The target is an acylphosphatase from Verrucomicrobiota: MRSRILYYGRVQGVGFRWNVAEIVKNFQLTGLVQNLPNGSVEVVLEGTDAEIKKASVAIDRKMKRYWTNREMESRNGEAHFSDFSIERRNR

The starting binder is a nanobody: QVQLVESGGGLVQAGDSLRLSCAASGRTFSIDAMGWFRQAPGKERERVASIGSRDGGTDYADSVKGRFTISRDNAKRTLYLQMNTLKPEDTAVYYCAAEDEDGELYWGQGTQVTVSS

Predicted structure:
């Protein structure tokens, strides 16, 4: 399973991506985290549904003082990620 | 684009204090966050502490909360890590790190901290 989570709010410039990366280390997940040009943070998690749910709850709670809204979508499919990384935004 | 230089590492005894410094230069106005990471022999590099550029908010690894304090002097472009009540398990190479708004990571050369029991 792969889930894409968009976090909105005062989420950039506050170490959001580093905190997400630290949390994900505790789970059997791959994917990425990155800043988007619209000011949001994108988190992509790939793994079992149970691991994705646990990690997303942990991220939501850790970062709750920064985000005001989030959107999540999930799909099944072939694995696309071999690790978890902070991704550079293409300019 | 950003250069980071650590200093202040050394050999100390358990219970001692040590202060690490990281001088930043270059295009520092685009930095999103700064922090300290450490890597002990045979282990992965881990975040010790971080500070956000916009809000100055701090985050700490659970293993160092209450003992370590991250701070920043913007006028001197210097990041600090005050390490109190050091333990042998704090022994590692400590790295200063910065991430810019585009996700590019910058690392210092590292400074060795060794805590003997």
């Amino acid at each position: 399973m792969r889930s894409r989570i968009l976090y909105y709010g005062r989420v950039q410039g506050v170490g959001f991506r580093w905190n997400v990366a630290e949390i994900v280390k505790n789970f059997q997940l791959t994917g990425l985290v990155q800043n988007l040009p619209n000011g949001s943070v994108e988190v992509v998690l790939e793994g079992t549904d149970a691991e994705i749910k646990k990690a997303s709850v942990a991220i939501d709670r850790k970062m709750k003082r920064y985000w005001t809204n989030r959107e999540m979508e999930s799909r099944n499919g072939e694995a696309h990620f071999s690790d978890f990384s902070i991704e550079r935004r293409n300019r | 684009q950003v250069q980071l230089v650590e200093s202040g590492g050394g050999l100390v005894q358990a219970g001692d204090s040590l202060r690490l410094s990281c001088a930043a230069s270059g295009r520092t106005f685009s930095i999103d966050a700064m922090g300290w990471f450490r890597q002990a022999p045979g282990k992965e590099r881990e975040r010790v502490a971080s500070i956000g550029s916009r809000d100055g908010g701090t985050d700490y690894a659970d293993s160092v909360k209450g003992r370590f304090t991250i701070s920043r002097d913007n006028a001197k472009r210097t990041l600090y890590l005050q390490m109190n009540t050091l333990k042998p398990e704090d022994t590692a190479v400590y790295y200063c790190a910065a991430e810019d708004e585009d996700g590019e990571l910058y690392w210092g050369q590292g400074t060795q901290v060794t805590v003997s029991s």

We number residues sequentially along each chain, without an antibody numbering scheme. Every structure and every effect on binding here is predicted by computation, not measured at the bench.

On the target, the site includes the loop from Gln12 to Gly15, a helix carrying Arg17, Trp18 and Asn19, and Arg88 and Arg89 near the end of the chain. The nanobody starts with CDR2 along that loop and CDR3 beside the arginines, while framework and CDR residues gather around Trp18. Each round mutates the best binder so far, which we call the parent.

## Round 1: positions 102 and 103

We begin in CDR3 with p.Asp102Met and p.Gly103Gln, and the predicted effect is negative. In the parent, Asp102 makes a salt bridge and a backbone hydrogen bond with the target's Arg89, while Gly103 only grazes the target. The variant has no reliable placement, so we cannot read its contacts or separate the mutations. We keep the parent.

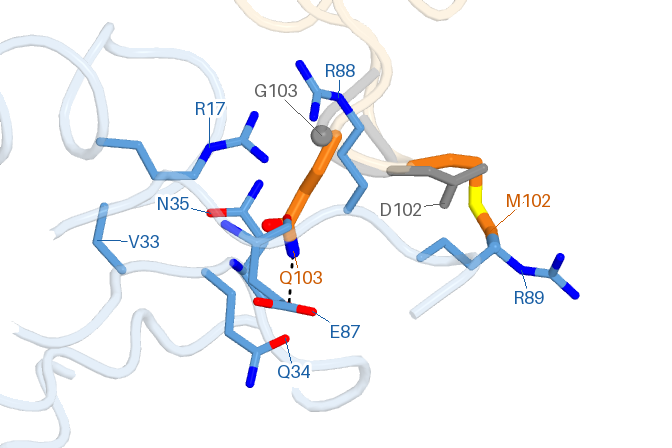
Mutations p.Asp102Met and p.Gly103Gln near target Arg17, Arg88 and Arg89, with old side chains gray, new ones orange and target residues blue. Here and below, any dashes link polar atoms that lie close in one sampled model; the description keeps to bonds found in a majority of the models.

## Round 2: positions 34 and 98

Next come p.Met34Pro in CDR1 and p.Ala98Phe in CDR3, with a strongly negative predicted effect. Both original residues just brush the target's Trp18, and the variant cannot be positioned with confidence. Proline removes a backbone hydrogen-bond donor and phenylalanine adds bulk, so either might disturb the nanobody's own structure. Neither is kept.

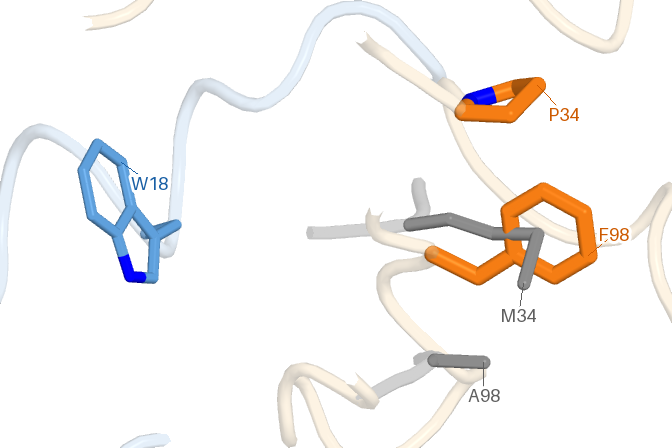
Mutations p.Met34Pro and p.Ala98Phe with target Trp18.

## Round 3: position 50

For p.Ser50Phe in CDR2, the predicted effect is negative. The parent's small serine rests against the target's Trp18, and with phenylalanine the binding geometry becomes uncertain. A second aromatic ring may simply not fit beside the tryptophan. Serine stays.

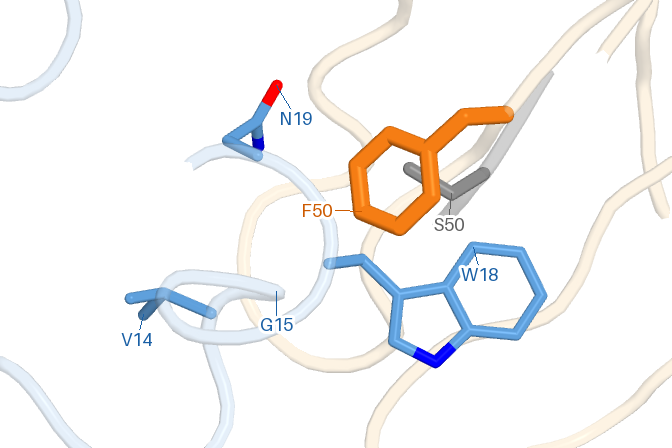
Mutation p.Ser50Phe among target Val14, Gly15, Trp18 and Asn19.

## Round 4: position 35

With p.Gly35Ile in CDR1, we get a large negative predicted effect. Gly35 hardly contacts the target's Trp18, and the variant yields no trustworthy complex. Glycine may matter here for the room it leaves, which a branched side chain would take away. The parent stands.

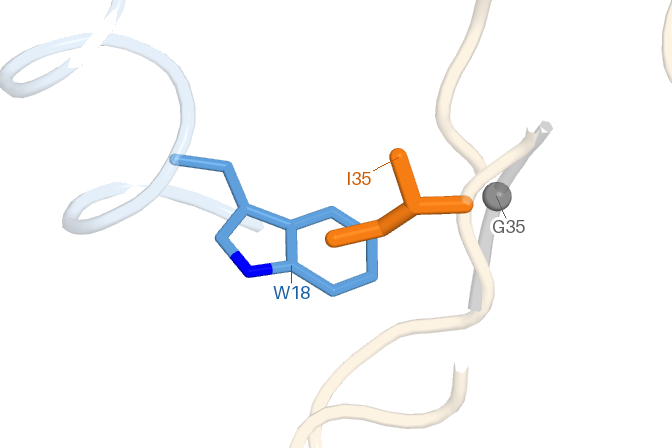
Mutation p.Gly35Ile near target Trp18, with the variant laid onto the parent's pose.

## Round 5: position 102

Back in CDR3, p.Asp102Pro has a strongly positive predicted effect. Proline gives up the salt bridge with the target's Arg89 but keeps the backbone hydrogen bond to it. Nearby, the binder's Glu99 now packs against target Ile86, and the backbone of its Glu101 hydrogen-bonds to target Arg17.

Proline restricts the backbone, so it plausibly holds the loop in a shape that suits this surface, something the flexible methionine of round 1 would not do. The salt bridge, then, appears dispensable. This variant becomes the parent.

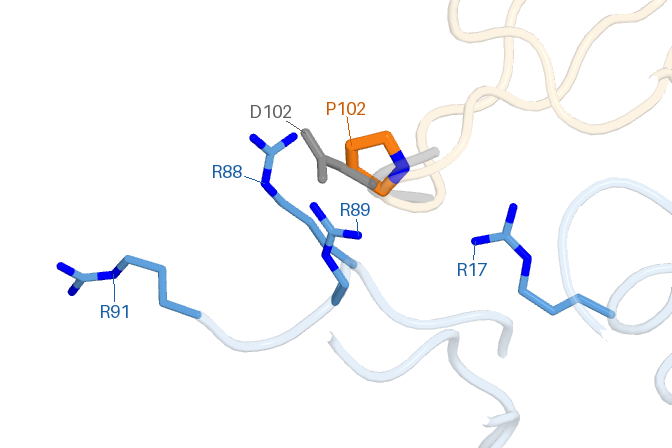
Mutation p.Asp102Pro near target Arg17, Arg88 and Arg89.

## Round 6: positions 52 and 59

Now we pair p.Gly52Ile with p.Asp59Glu in CDR2, and the predicted effect is strongly negative. Gly52 skims the target's Gly13, Val14 and Gly15, while Asp59 hydrogen-bonds to target Asn19 and forms a salt bridge with Lys62. No dependable pose emerges. The branched isoleucine or the longer acid could be responsible, and we drop both.

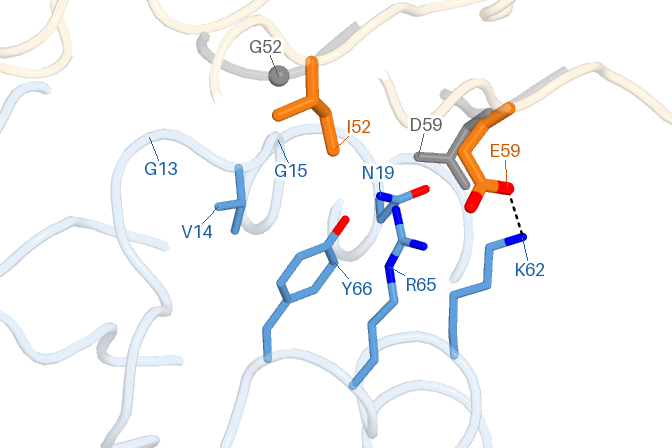
Mutations p.Gly52Ile and p.Asp59Glu near target Val14, Gly15, Asn19 and Lys62.

## Round 7: position 52

Here the mutation is p.Gly52Tyr alone, and its predicted effect is positive. Where glycine made only glancing contact, tyrosine packs against the target's Val14 and Gly15. A target glycine leaves its backbone exposed, which may suit a flat ring.

There are costs: the binder's Asp32 loses a hydrogen bond to the backbone of target Gly13, its Asp55 leaves Val14, and its Ala97 leaves Trp18. The new packing seems to outweigh them, and Tyr52 is carried forward.

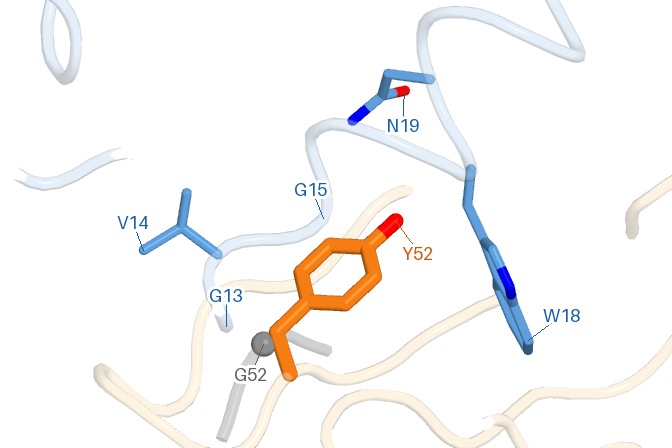
Mutation p.Gly52Tyr beside target Gly13, Val14 and Gly15.

## Round 8: position 52

At the same position, p.Tyr52Arg gives a large negative predicted effect. In place of a ring lying on the target's Val14 and Gly15, we have a complex too uncertain to interpret. Size alone is apparently not enough: arginine is flexible, and brings positive charge to an already basic site. We retain tyrosine.

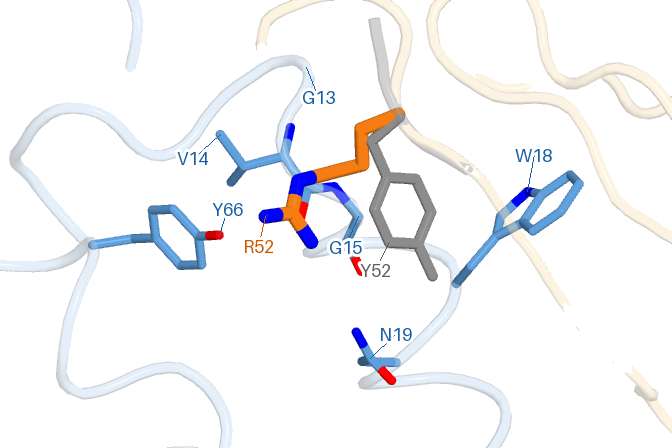
Mutation p.Tyr52Arg near target Val14, Gly15 and Tyr66, with the variant laid onto the parent's pose.

## Round 9: position 100

The predicted effect of p.Asp100Thr, in CDR3, is strongly negative. Threonine preserves the backbone hydrogen bond to the target's Arg17 but loses the salt bridge that aspartate makes with Arg88 in this parent. The binder's Glu101 also loses its backbone hydrogen bond to target Asn35, and Pro102 comes away from Arg88.

A new hydrogen bond from binder Tyr52 to target Asn19 does not compensate. Aspartate may support the seating of the whole loop, and it stays.

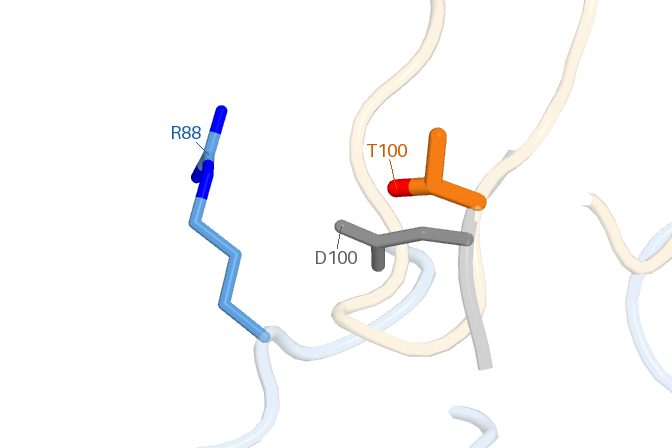
Mutation p.Asp100Thr beside target Arg88.

## Round 10: positions 52 and 98

Combining p.Tyr52Ile with p.Ala98Gly, we see a large negative predicted effect. Isoleucine reaches the target's Val14 but not Gly15, and position 98 remains at the fringe of Trp18.

The whole nanobody shifts. Its Asp32 loses the salt bridge with target Arg17, and its Arg54 loses both packing and a backbone hydrogen bond at Gly13. Gains elsewhere, including a salt bridge from binder Asp55 to target Arg65, fall short. Either mutation could drive the shift, and neither is retained.

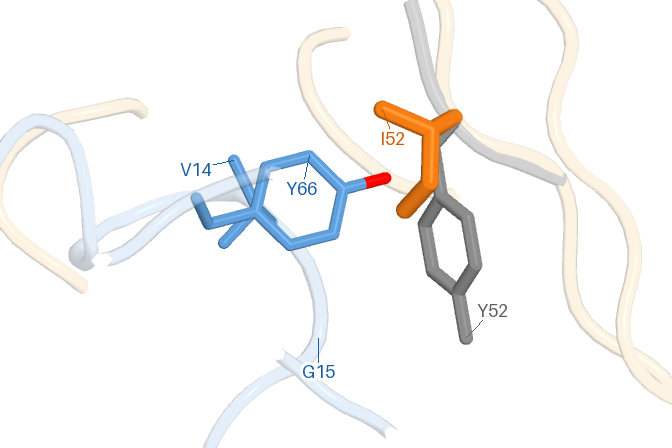
Mutation p.Tyr52Ile near target Val14, Gly15 and Tyr66, with the parent laid onto the new pose.

## Round 11: positions 99 and 105

In CDR3, p.Glu99Leu and p.Leu105Glu together have a positive predicted effect. Leu99 packs against the target's Arg17, Trp18 and Ile86, as glutamate did, but gives up the salt bridge to Arg17 and the hydrogen bond to Trp18. Glu105 now hydrogen-bonds to Trp18, where leucine had packed. The binder's Ala97 regains contact with Trp18, while its Pro102 leaves Arg88.

So the tryptophan keeps a polar partner, and a hydrophobic side chain sits in what looks like a largely nonpolar niche. We cannot divide the credit, and both mutations enter the parent.

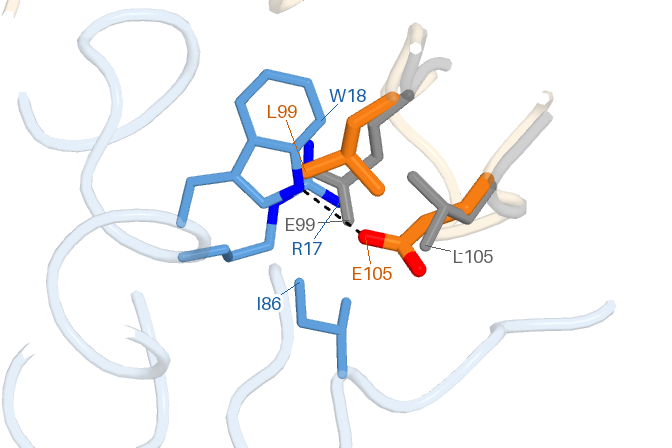
Mutations p.Glu99Leu and p.Leu105Glu around target Arg17, Trp18 and Ile86.

## Round 12: position 32

Turning to CDR1, p.Asp32Asn is negative in its predicted effect. Asparagine still packs against the target's Gly13, but the salt bridge with Arg17 is gone. Since the two side chains are nearly the same shape, this points to the charge. We keep aspartate.

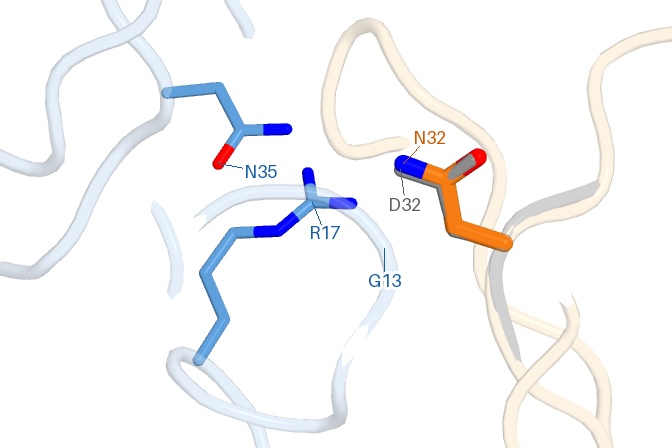
Mutation p.Asp32Asn near target Gly13, Arg17 and Asn35.

## Round 13: positions 50 and 52

For p.Ser50Ala with p.Tyr52Thr, the predicted effect is strongly negative. Alanine still rests on the target's Trp18, whereas threonine contacts Val14 and misses Gly15. That echoes the isoleucine of round 10 and suggests the missing ring matters, though the lost serine hydroxyl could contribute too. The parent is unchanged.

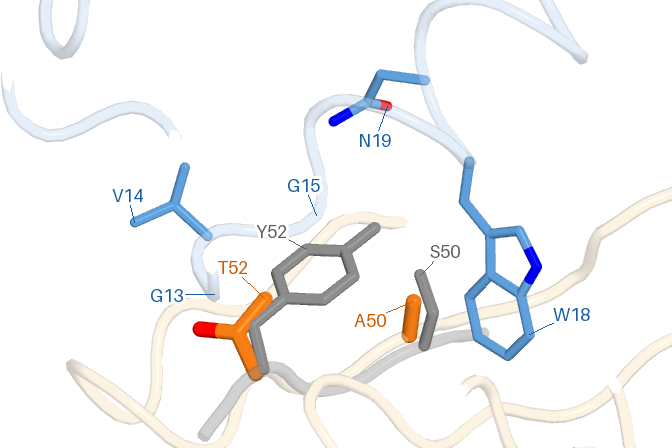
Mutations p.Ser50Ala and p.Tyr52Thr near target Val14, Gly15 and Trp18.

## Round 14: position 53

With p.Ser53Thr in CDR2, the predicted effect is essentially neutral. In this parent, serine makes only marginal contact with the target's Gly13, and so does threonine. The extra methyl group seems neither to help nor to obstruct, and serine remains.

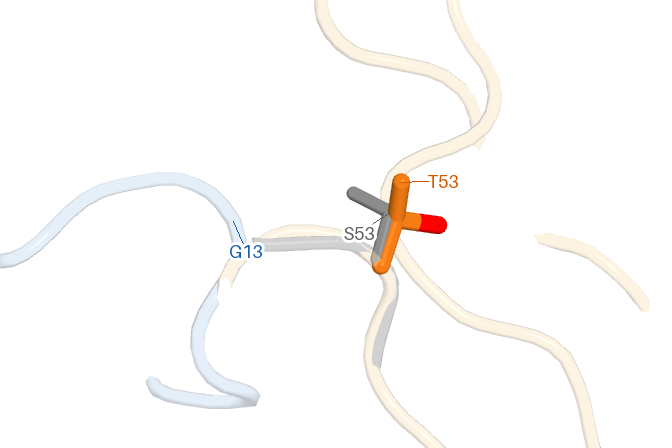
Mutation p.Ser53Thr beside target Gly13.

## Round 15: position 99

A large negative predicted effect follows p.Leu99Asp in CDR3. Aspartate forms a salt bridge with the target's Arg17 and still contacts Trp18, but no longer packs against Arg17 or Ile86. The binder's Glu101 loses its backbone hydrogen bond to Arg17 and its salt bridge to Arg89, although Tyr52 gains a hydrogen bond to target Asn19.

Both leucine and glutamate reached Ile86, so filling this space probably matters more than pairing charges. Leucine stays.

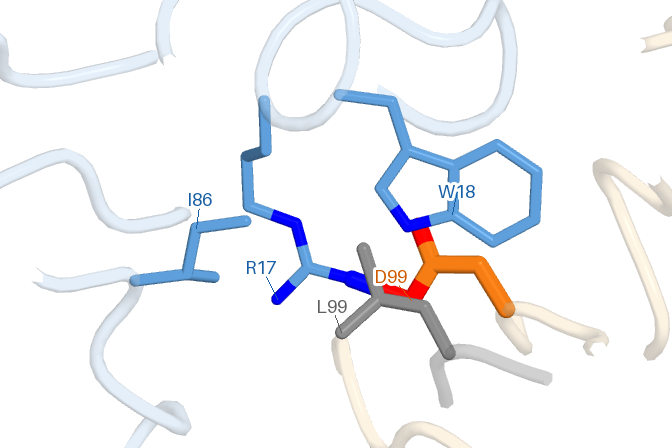
Mutation p.Leu99Asp among target Arg17, Trp18 and Ile86.

## Round 16: position 32

For p.Asp32Gly in CDR1, the predicted effect is strongly negative, and the variant has no convincing placement on the target. Glycine removes both the charge that paired with target Arg17 and the side chain that lay against Gly13. Asparagine kept that packing and suffered less, which suggests both features count. Asp32 is retained.

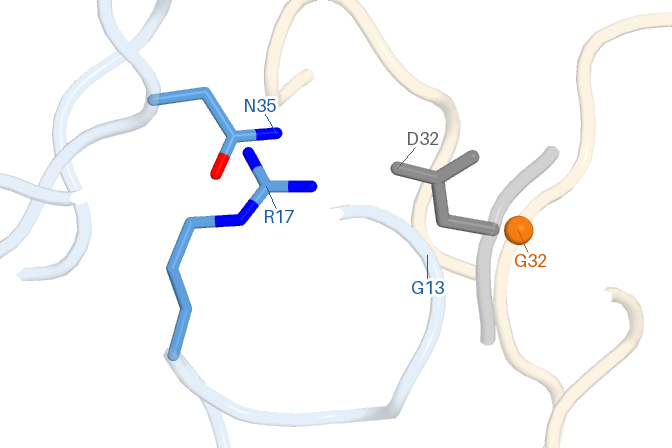
Mutation p.Asp32Gly near target Gly13, Arg17 and Asn35.

## The design and its target

The best design overall comes from round 11: QVQLVESGGGLVQAGDSLRLSCAASGRTFSIDAMGWFRQAPGKERERVASIYSRDGGTDYADSVKGRFTISRDNAKRTLYLQMNTLKPEDTAVYYCAALDEPGEEYWGQGTQVTVSS

It carries p.Gly52Tyr, p.Glu99Leu, p.Asp102Pro and p.Leu105Glu. It is predicted to bind far better than the starting nanobody, and its interface is modelled with confidence.

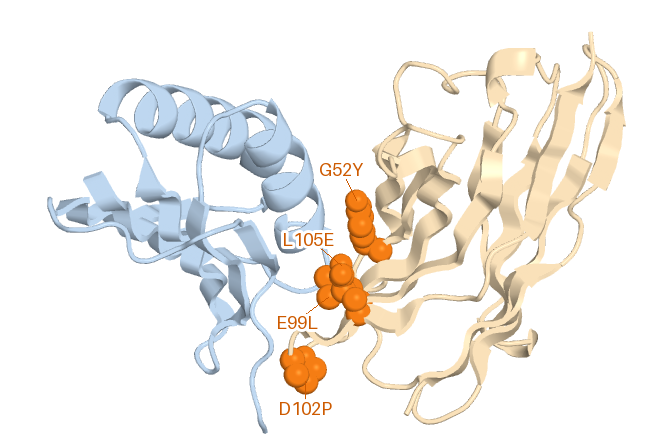
The whole final complex, with the target pale blue, the binder pale orange and the side chains that differ from the start as orange spheres.

So what does this target want? Around its Trp18, the predictions favor a close-fitting cradle from binder Ala33, Phe37, Ser50 and Ala97, with Leu99 reaching across to target Arg17 and Ile86 and Glu105 supplying a hydrogen bond. Over target Val14 and Gly15, they favor an aromatic ring at binder position 52.

They also favor well-placed acids, particularly binder Asp32, which pairs with target Arg17, and Asp100, although its salt bridge to Arg88 is absent from the final model. Binder Asp55, Asp59, Glu101 and Glu104 meet target Arg65, Lys62, Arg89 and Arg88 respectively, though none is tested alone. At binder position 102, proline is preferred to an acid, with the backbone still hydrogen-bonded to target Arg89.

The predictions argue against bulk at binder positions 35 and 50, arginine and probably branched side chains at 52, and removing the acids at 32 and 100. And even on this basic surface, they disfavor trading the packing of Leu99 for the salt bridge of a short acid.